The starting design is a 63-residue minibinder set against a largely helical patch of its target, a secreted protein from Mycobacteriaceae, or possibly one domain of it. Every structure here is predicted and every binding outcome is inferred from those predictions; nothing is measured.

Target sequence: MAGAFFVLASAVPATAEPNGTAPSLPAFAPHPSDWAPNYTVFPYNLWQVRVTPEQIDAQRESCQWFNAQYGTLMSQIVGFQNFLGAQHDYWTAPGVQAAGDAVRANVDQSASFLDPRAHTLYITNYPDQSQYSPLYNGDSIYHLWYQLTQISDKIAKQQPSGVINANIATANVYGNVIRDSGVCNGA

Starting design: MTEFEDDNYRAVEEDGKIYLTYKGERALIFDLDGNLIDQESEGNSETLEKLVALALRYLRRRR

Predicted structure:
Amino acid sequence: MAGAFFVLASAVPATAEPNGTAPSLPAFAPHPSDWAPNYTVFPYNLWQVRVTPEQIDAQRESCQWFNAQYGTLMSQIVGFQNFLGAQHDYWTAPGVQAAGDAVRANVDQSASFLDPRAHTLYITNYPDQSQYSPLYNGDSIYHLWYQLTQISDKIAKQQPSGVINANIATANVYGNVIRDSGVCNGA
Amino acid sequence: MTEFEDDNYRAVEEDGKIYLTYKGERALIFDLDGNLIDQESEGNSETLEKLVALALRYLRRRR
Repeated sequence: MAGAFFVLASAVPATAEPNGTAPSLPAFAPHPSDWAPNYTVFPYNLWQVRVTPEQIDAQRESCQWFNAQYGTLMSQIVGFQNFLGAQHDYWTAPGVQAAGDAVRANVDQSASFLDPRAHTLYITNYPDQSQYSPLYNGDSIYHLWYQLTQISDKIAKQQPSGVINANIATANVYGNVIRDSGVCNGA
Repeated sequence: MTEFEDDNYRAVEEDGKIYLTYKGERALIFDLDGNLIDQESEGNSETLEKLVALALRYLRRRR
């Protein structure tokens, strides 16, 4: 298998065109792991009372999605936003609607995976829950999911690129919280 | 009930919402749970990320 066997002259990165349809992301399949919550952070002594196996599974699986697909998904969203802006927000320009549909399909797939998990992680029925998840940064996962749903809705409504920008910015900030906290390491 | 980074970036809580302004113009509205609920003006991504970070800083200090 020497490099001379490869037809490098014919190798074009598949479908990386700026106006092209974003490649489909595979449906994410969670898997078992030995990931466990960080019990040394808030809520310190309440984790045994408030944290359920379902919440642990929800965060582990959401983290696995985050590690595998989040970066690529956000790059695709930004790529579509840049393309729409380059077309002066004309949704009738060639390729814009198809590109929007393609990225929206990937967004919707991720949002559907996250949806039940995000709601498991963000519980509002405790008196002090409105500001915290029982799991460290579980609320950040919920807020990231929410922004994905808003991005999908705005693409479906063919909104200008500048209107989607706030949702992208908010998703980036919550994604940075998740990444920088290390909460998803080893999921 | 005011949080700011400098004269240009402000967060003000009113009626259960956090209003984020850039150079005196309302740009983003957050609820008290940390959800972005409205965008009132367009902005570049750097400005919007700073406003979002200010909202999160406000919420952390509010706790």

The binder's Phe30, Leu36, Leu48, Glu49, Val52 and Leu56 cover the target helix from Asn165 to Tyr174. Beside them, a binder loop hydrogen-bonds to target His143 through Asn35 and the backbone of Asp33, and to target Tyr174 through the backbone of Gly34. Binder Gln39, Glu42 and Gly43 meet the target around Gly162 and Asn165, while binder Arg63 reaches target Gln131 and Asp139. Each variant is compared with the working design, the best one so far, which at first is the starting design.

If isoleucine is built into the binder's helix in place of Leu56, the target is predicted to find it about as tight a partner as before. Leucine lies against target Val173 and Tyr174, whereas isoleucine keeps only Tyr174. New hydrogen bonds, from binder Gln39 to the backbone of target Ala166 and from the backbone of binder Glu42 to target Asn165, may offset the loss. Leu56 stays.

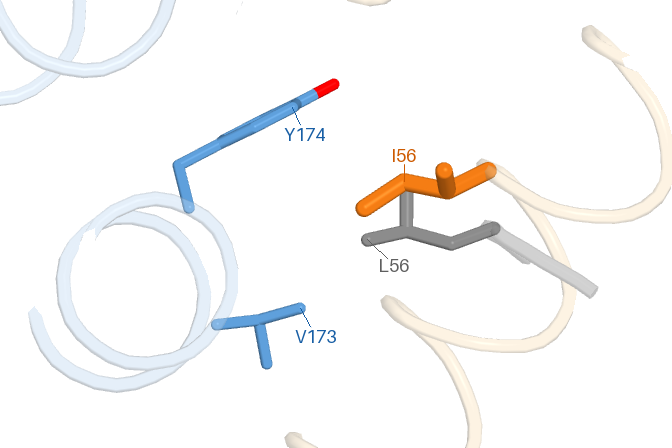
Isoleucine (orange) in place of binder Leu56 (gray), with target Val173 and Tyr174 (blue). Throughout, dashed lines are the polar contacts of just the one model drawn; a bond that most other predictions lack is treated as absent in the text.

Swapped into the working design, aspartate in place of Asn35 greatly boosts predicted binding. This loop position keeps its hydrogen bond to target His143 and now also rests against target Tyr146, although binder Gln39 loses touch with target Ala166. The two side chains are nearly the same size, so the gain plausibly comes from a carboxylate being a stronger partner for histidine, helped by the new packing. Asp35 is carried forward.

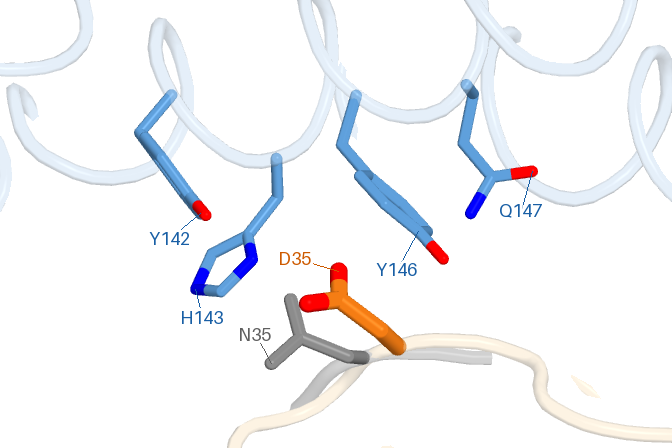
Aspartate in place of binder Asn35, with target Tyr142, His143, Tyr146 and Gln147.

Asparagine in place of Glu49, when compared with the working design, produces much looser computed binding. From the binder's helix, glutamate lies along target Ala169, Asn172 and Val173 and hydrogen-bonds to Asn172. The shorter asparagine preserves the bond but none of the packing, which suggests that glutamate's carbon stem matters as well as its polar tip.

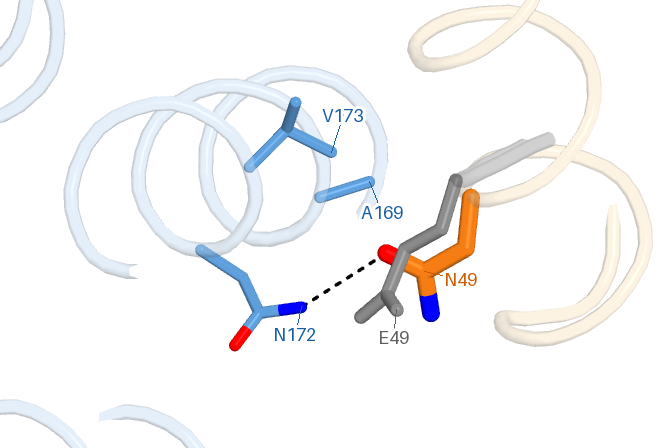
Asparagine in place of binder Glu49, with target Ala169, Asn172 and Val173.

Here tyrosine in place of Phe30 sharply lowers predicted binding. Phenylalanine projects from a binder strand onto target Thr170. The variant cannot be placed reliably on the target, so its contacts are unknown, but an added hydroxyl may be hard to accommodate where the ring meets the target helix.

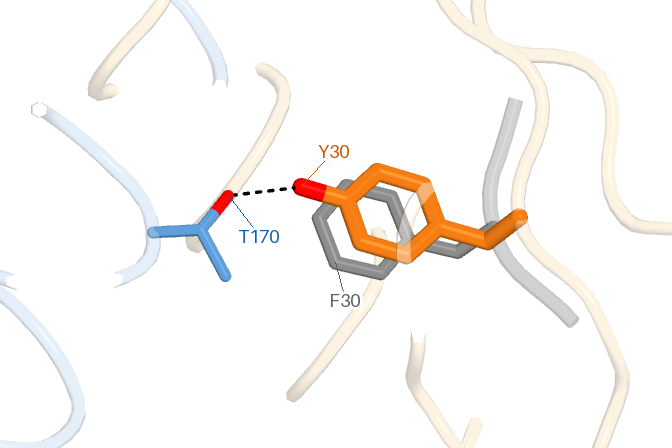
Tyrosine in place of binder Phe30, with target Thr170.

With valine installed in place of Leu56, the design is expected to prove an inferior binder. In the working design this helix leucine touches target Tyr174. Valine touches both Tyr174 and Val173, but binder Glu49 loses its own contact with target Val173. Since isoleucine is tolerated, the smaller side chain may alter how the helices sit together. Leucine is retained.

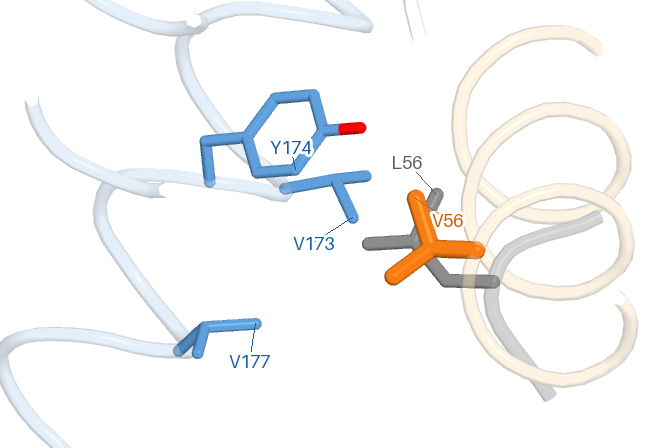
Valine in place of binder Leu56, with target Val173, Tyr174 and Val177.

If tyrosine is introduced in place of Arg60, the target is predicted to find the binder an essentially unchanged partner. This arginine, late in the binder's helix, only grazes target Asn137 and Val177, and tyrosine makes no consistent contact. The position appears peripheral, and the working design keeps arginine.

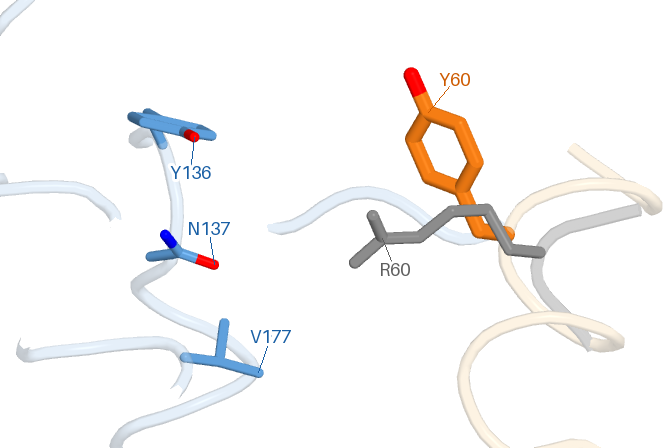
Tyrosine in place of binder Arg60, with target Tyr136, Asn137 and Val177.

Placed in the working design, isoleucine in place of Leu36 severely impairs modelled binding. The loop leucine sits against target Ala166 and Asn167, while isoleucine reaches only Ala166. Binder Gln39 gains packing and a hydrogen bond at that alanine, but binder Glu42 leaves target Gly162, and binder Gly43 and Ser45 lose their hydrogen bonds to target Asn165. Branching next to the backbone may shift this whole edge of the interface.

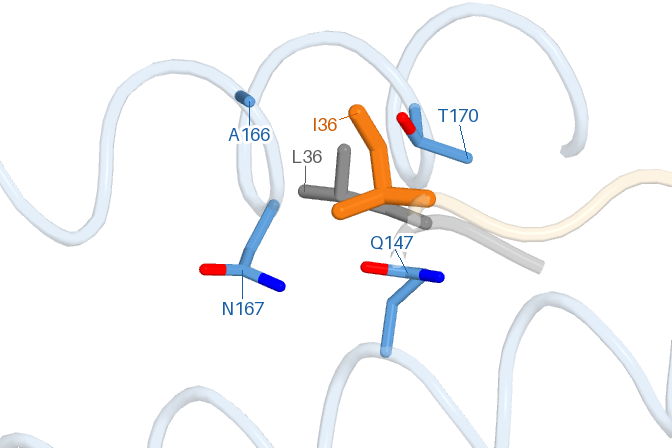
Isoleucine in place of binder Leu36, with target Gln147, Ala166, Asn167 and Thr170.

Arginine in place of Glu42, in a binder loop, produces looser predicted binding than the working design shows. Glutamate rests on target Gly162, and arginine keeps that contact while extending to target Pro160. The contacts do not explain the decline, though the reversal of charge could contribute.

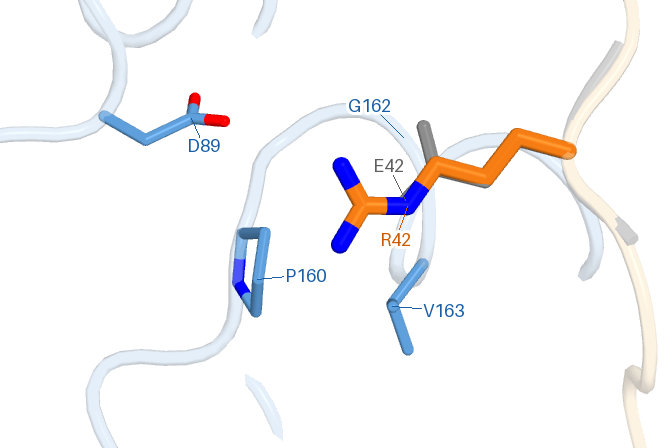
Arginine in place of binder Glu42, with target Asp89, Pro160, Gly162 and Val163.

Here glutamine in place of Phe30 lowers computed binding. The strand position no longer holds on to target Thr170. Other contacts lapse too: binder Gly34 with target Tyr174, binder Leu36 with target Asn167, and binder Glu49 with target Val173. The phenyl ring seems to brace the surrounding interface in a way that a flexible, polar side chain cannot.

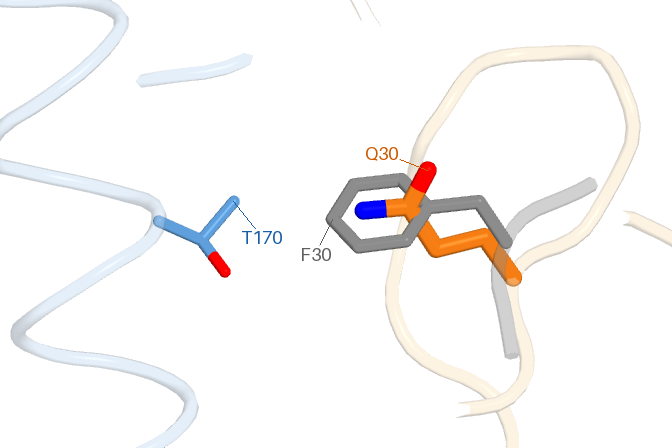
Glutamine in place of binder Phe30, with target Thr170.

With valine in place of Glu49, the design is predicted to be a weaker binder. Valine still covers target Ala169 and Val173 but neither touches nor hydrogen-bonds to Asn172. Asparagine makes the opposite trade and fares worse, so both roles of the glutamate appear useful, with packing perhaps the more important.

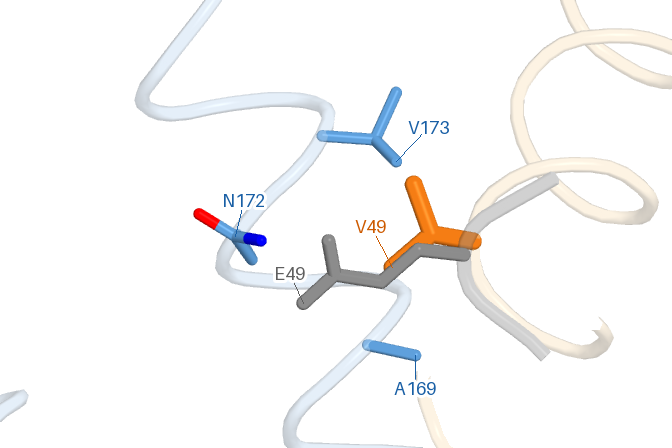
Valine in place of binder Glu49, with target Ala169, Asn172 and Val173.

If valine is engineered in place of Gly34, the target is expected to find the binder a far looser partner. The backbone of this loop glycine hydrogen-bonds to target Tyr174, and the variant yields no trustworthy bound arrangement to compare with it. Glycine permits tight turns and close approaches that valine resists, and either could be needed here.

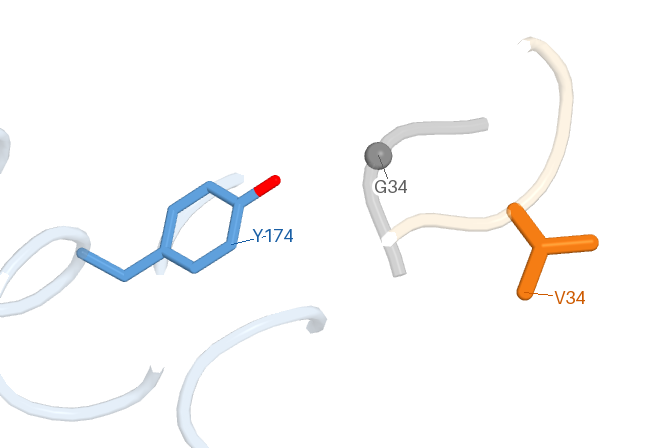
Valine in place of binder Gly34, laid onto the earlier design's pose, with target Tyr174.

Swapped into the working design, phenylalanine in place of Gln39 impairs predicted binding. Glutamine reaches from a binder strand to hydrogen-bond with the backbone of target Gly162. Phenylalanine gives up that bond and leans on target Val163, where the bulky ring apparently fits too poorly to repay the loss.

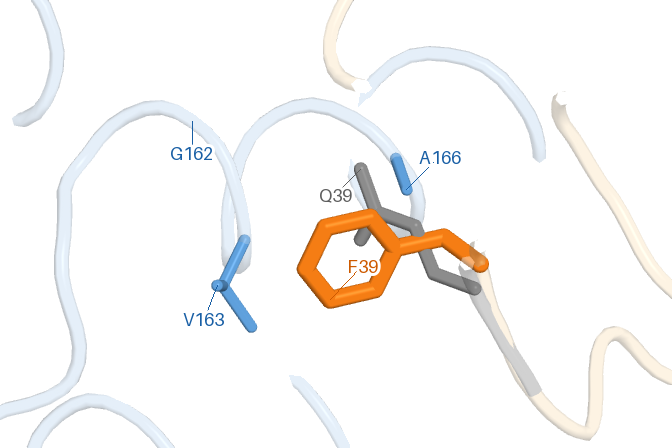
Phenylalanine in place of binder Gln39, with target Gly162, Val163 and Ala166.

Phenylalanine in place of Leu48, set against the working design, produces roughly equivalent modelled binding. Both side chains extend from the binder's helix onto target Asn165 and Ala166, so there seems to be room for a ring. Binder Gln39 switches its hydrogen bond from target Gly162 to Lys154 and touches Val163, while binder Glu42 comes near the like charge of target Asp89. These shifts may cancel, and Leu48 stays.

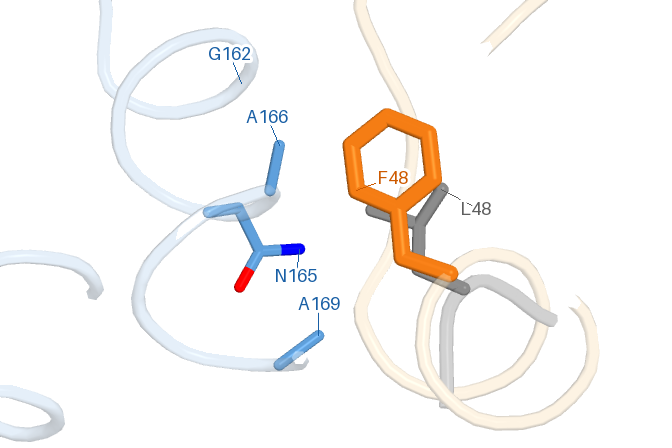
Phenylalanine in place of binder Leu48, with target Gly162, Asn165, Ala166 and Ala169.

Here methionine in place of Leu36 reduces predicted binding. It keeps the contacts with target Ala166 and Asn167, adds Thr170, and hydrogen-bonds through its backbone to target Gln147. Binder Gln39 also gains packing against target Val163 and Ala166. These additions do not account for the result; the cost of ordering a flexible side chain is one possibility.

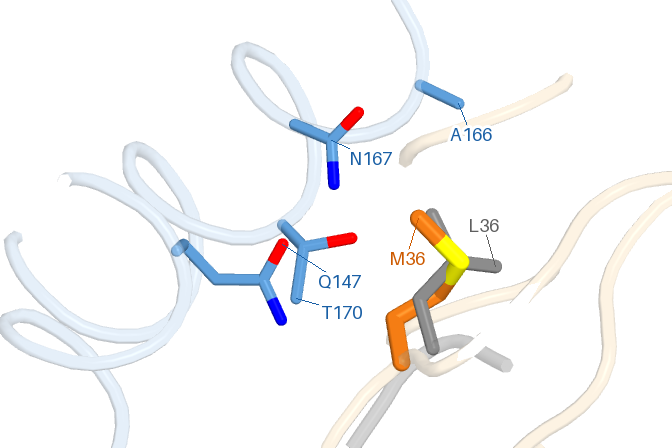
Methionine in place of binder Leu36, with target Gln147, Ala166, Asn167 and Thr170.

With methionine installed in place of Leu48, the design is expected to prove a far inferior binder. Where leucine sits firmly on target Asn165 and Ala166, methionine only brushes them and Ala169, although binder Gln39 regains contact with target Ala166. Given that phenylalanine is tolerated, the position seems to need a broad, branched or ring-shaped side chain to fill its space.

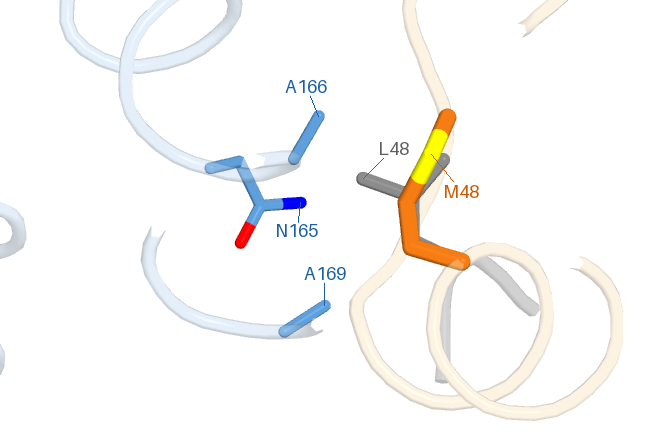
Methionine in place of binder Leu48, with target Asn165, Ala166 and Ala169.

If valine is built in place of Gln39, the target is predicted to find the binder a tighter partner. The hydrogen bond to the backbone of target Gly162 gives way to nonpolar contact with Val163 and Ala166, of which phenylalanine reaches only Val163. Compact valine probably matches this small hydrophobic patch better, and it also suits a strand. Val39 joins Asp35 in the working design.

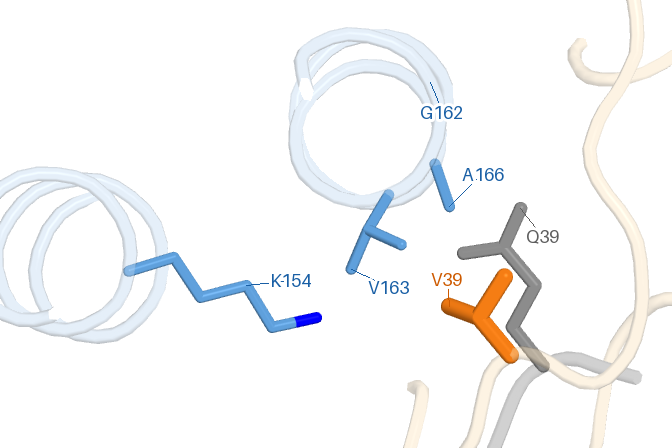
Valine in place of binder Gln39, with target Lys154, Gly162, Val163 and Ala166.

Swapped into this updated working design, tyrosine in place of Phe30 greatly impairs computed binding. This time the contacts can be read: the ring still lies on target Thr170 and the residue adds a hydrogen bond to it. That alone does not explain the loss, but burying the hydroxyl may cost more than the bond returns.

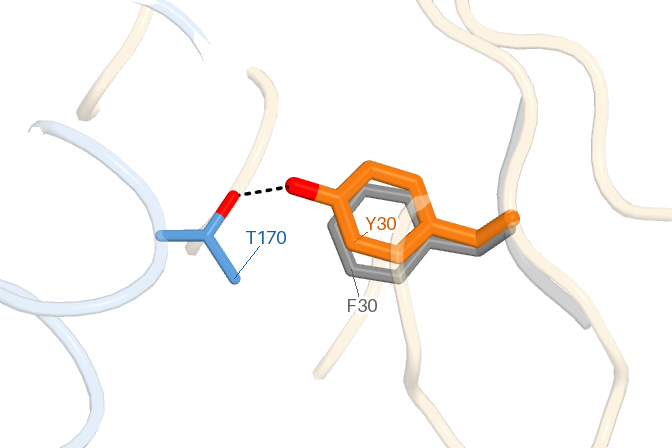
Tyrosine in place of binder Phe30, shown beside target Thr170.

Asparagine in place of Glu49, compared with the working design that now carries Val39, produces much looser predicted binding. As before, the hydrogen bond to target Asn172 survives while contact with Ala169 and Val173 disappears. The same result in both backgrounds supports the inference that this position needs to cover those nonpolar residues.

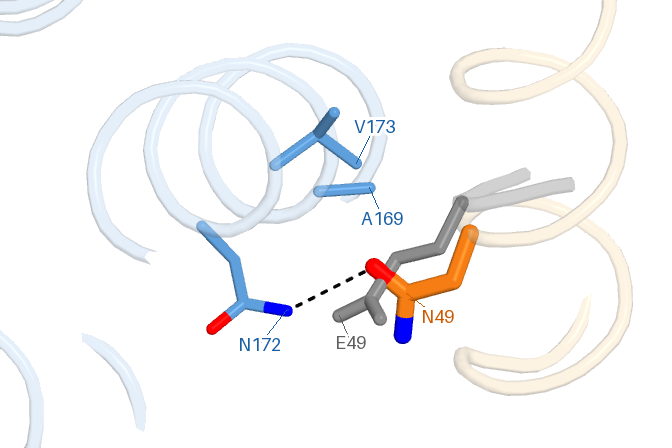
Asparagine in place of binder Glu49, shown beside target Ala169, Asn172 and Val173.

The best design overall has aspartate in place of Asn35 and valine in place of Gln39. It is predicted to bind far better than the starting design, and its interface is modelled with confidence.

Final design: MTEFEDDNYRAVEEDGKIYLTYKGERALIFDLDGDLIDVESEGNSETLEKLVALALRYLRRRR

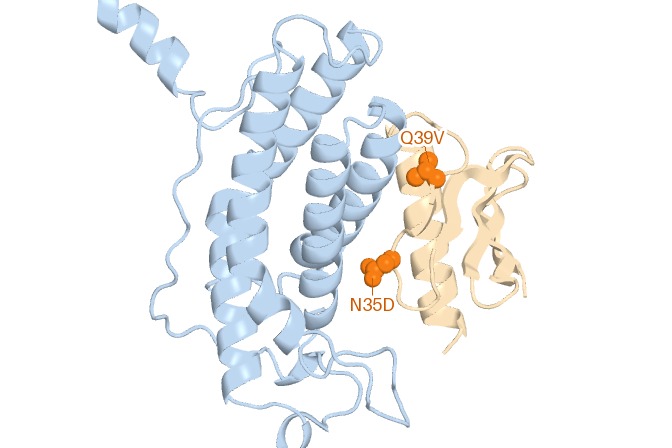
The final complex, with the target in pale blue, the binder in pale orange, and the swapped side chains Asp35 and Val39 as orange spheres.

The predictions favor a binder that covers the target helix from Val163 to Tyr174 with closely fitting nonpolar side chains. That means binder Phe30 on target Thr170, binder Leu36 on target Ala166 and Asn167, and a compact valine at binder position 39 on target Val163 and Ala166. On the binder's helix, position 48 accepts leucine or phenylalanine and position 56 leucine or isoleucine. Binder Val52 lies on target Ala169, Thr170 and Val173 but is untested, and binder position 60 seems to matter little.

Around this core, the predictions favor aspartate at binder position 35, facing target His143 and Tyr146, and glycine at 34, whose backbone meets target Tyr174. Binder position 49 does best with glutamate, which both covers target Ala169 and Val173 and hydrogen-bonds to Asn172. In the binder, they disfavor polar groups at 30, valine at 34 or 56, isoleucine at 36, methionine at 36 or 48, a bulky ring at 39, arginine at 42 and shorter side chains at 49. Added contacts alone do not reliably improve predicted binding to this target, which appears to depend more on how well each side chain's shape and polarity match the surface beneath it.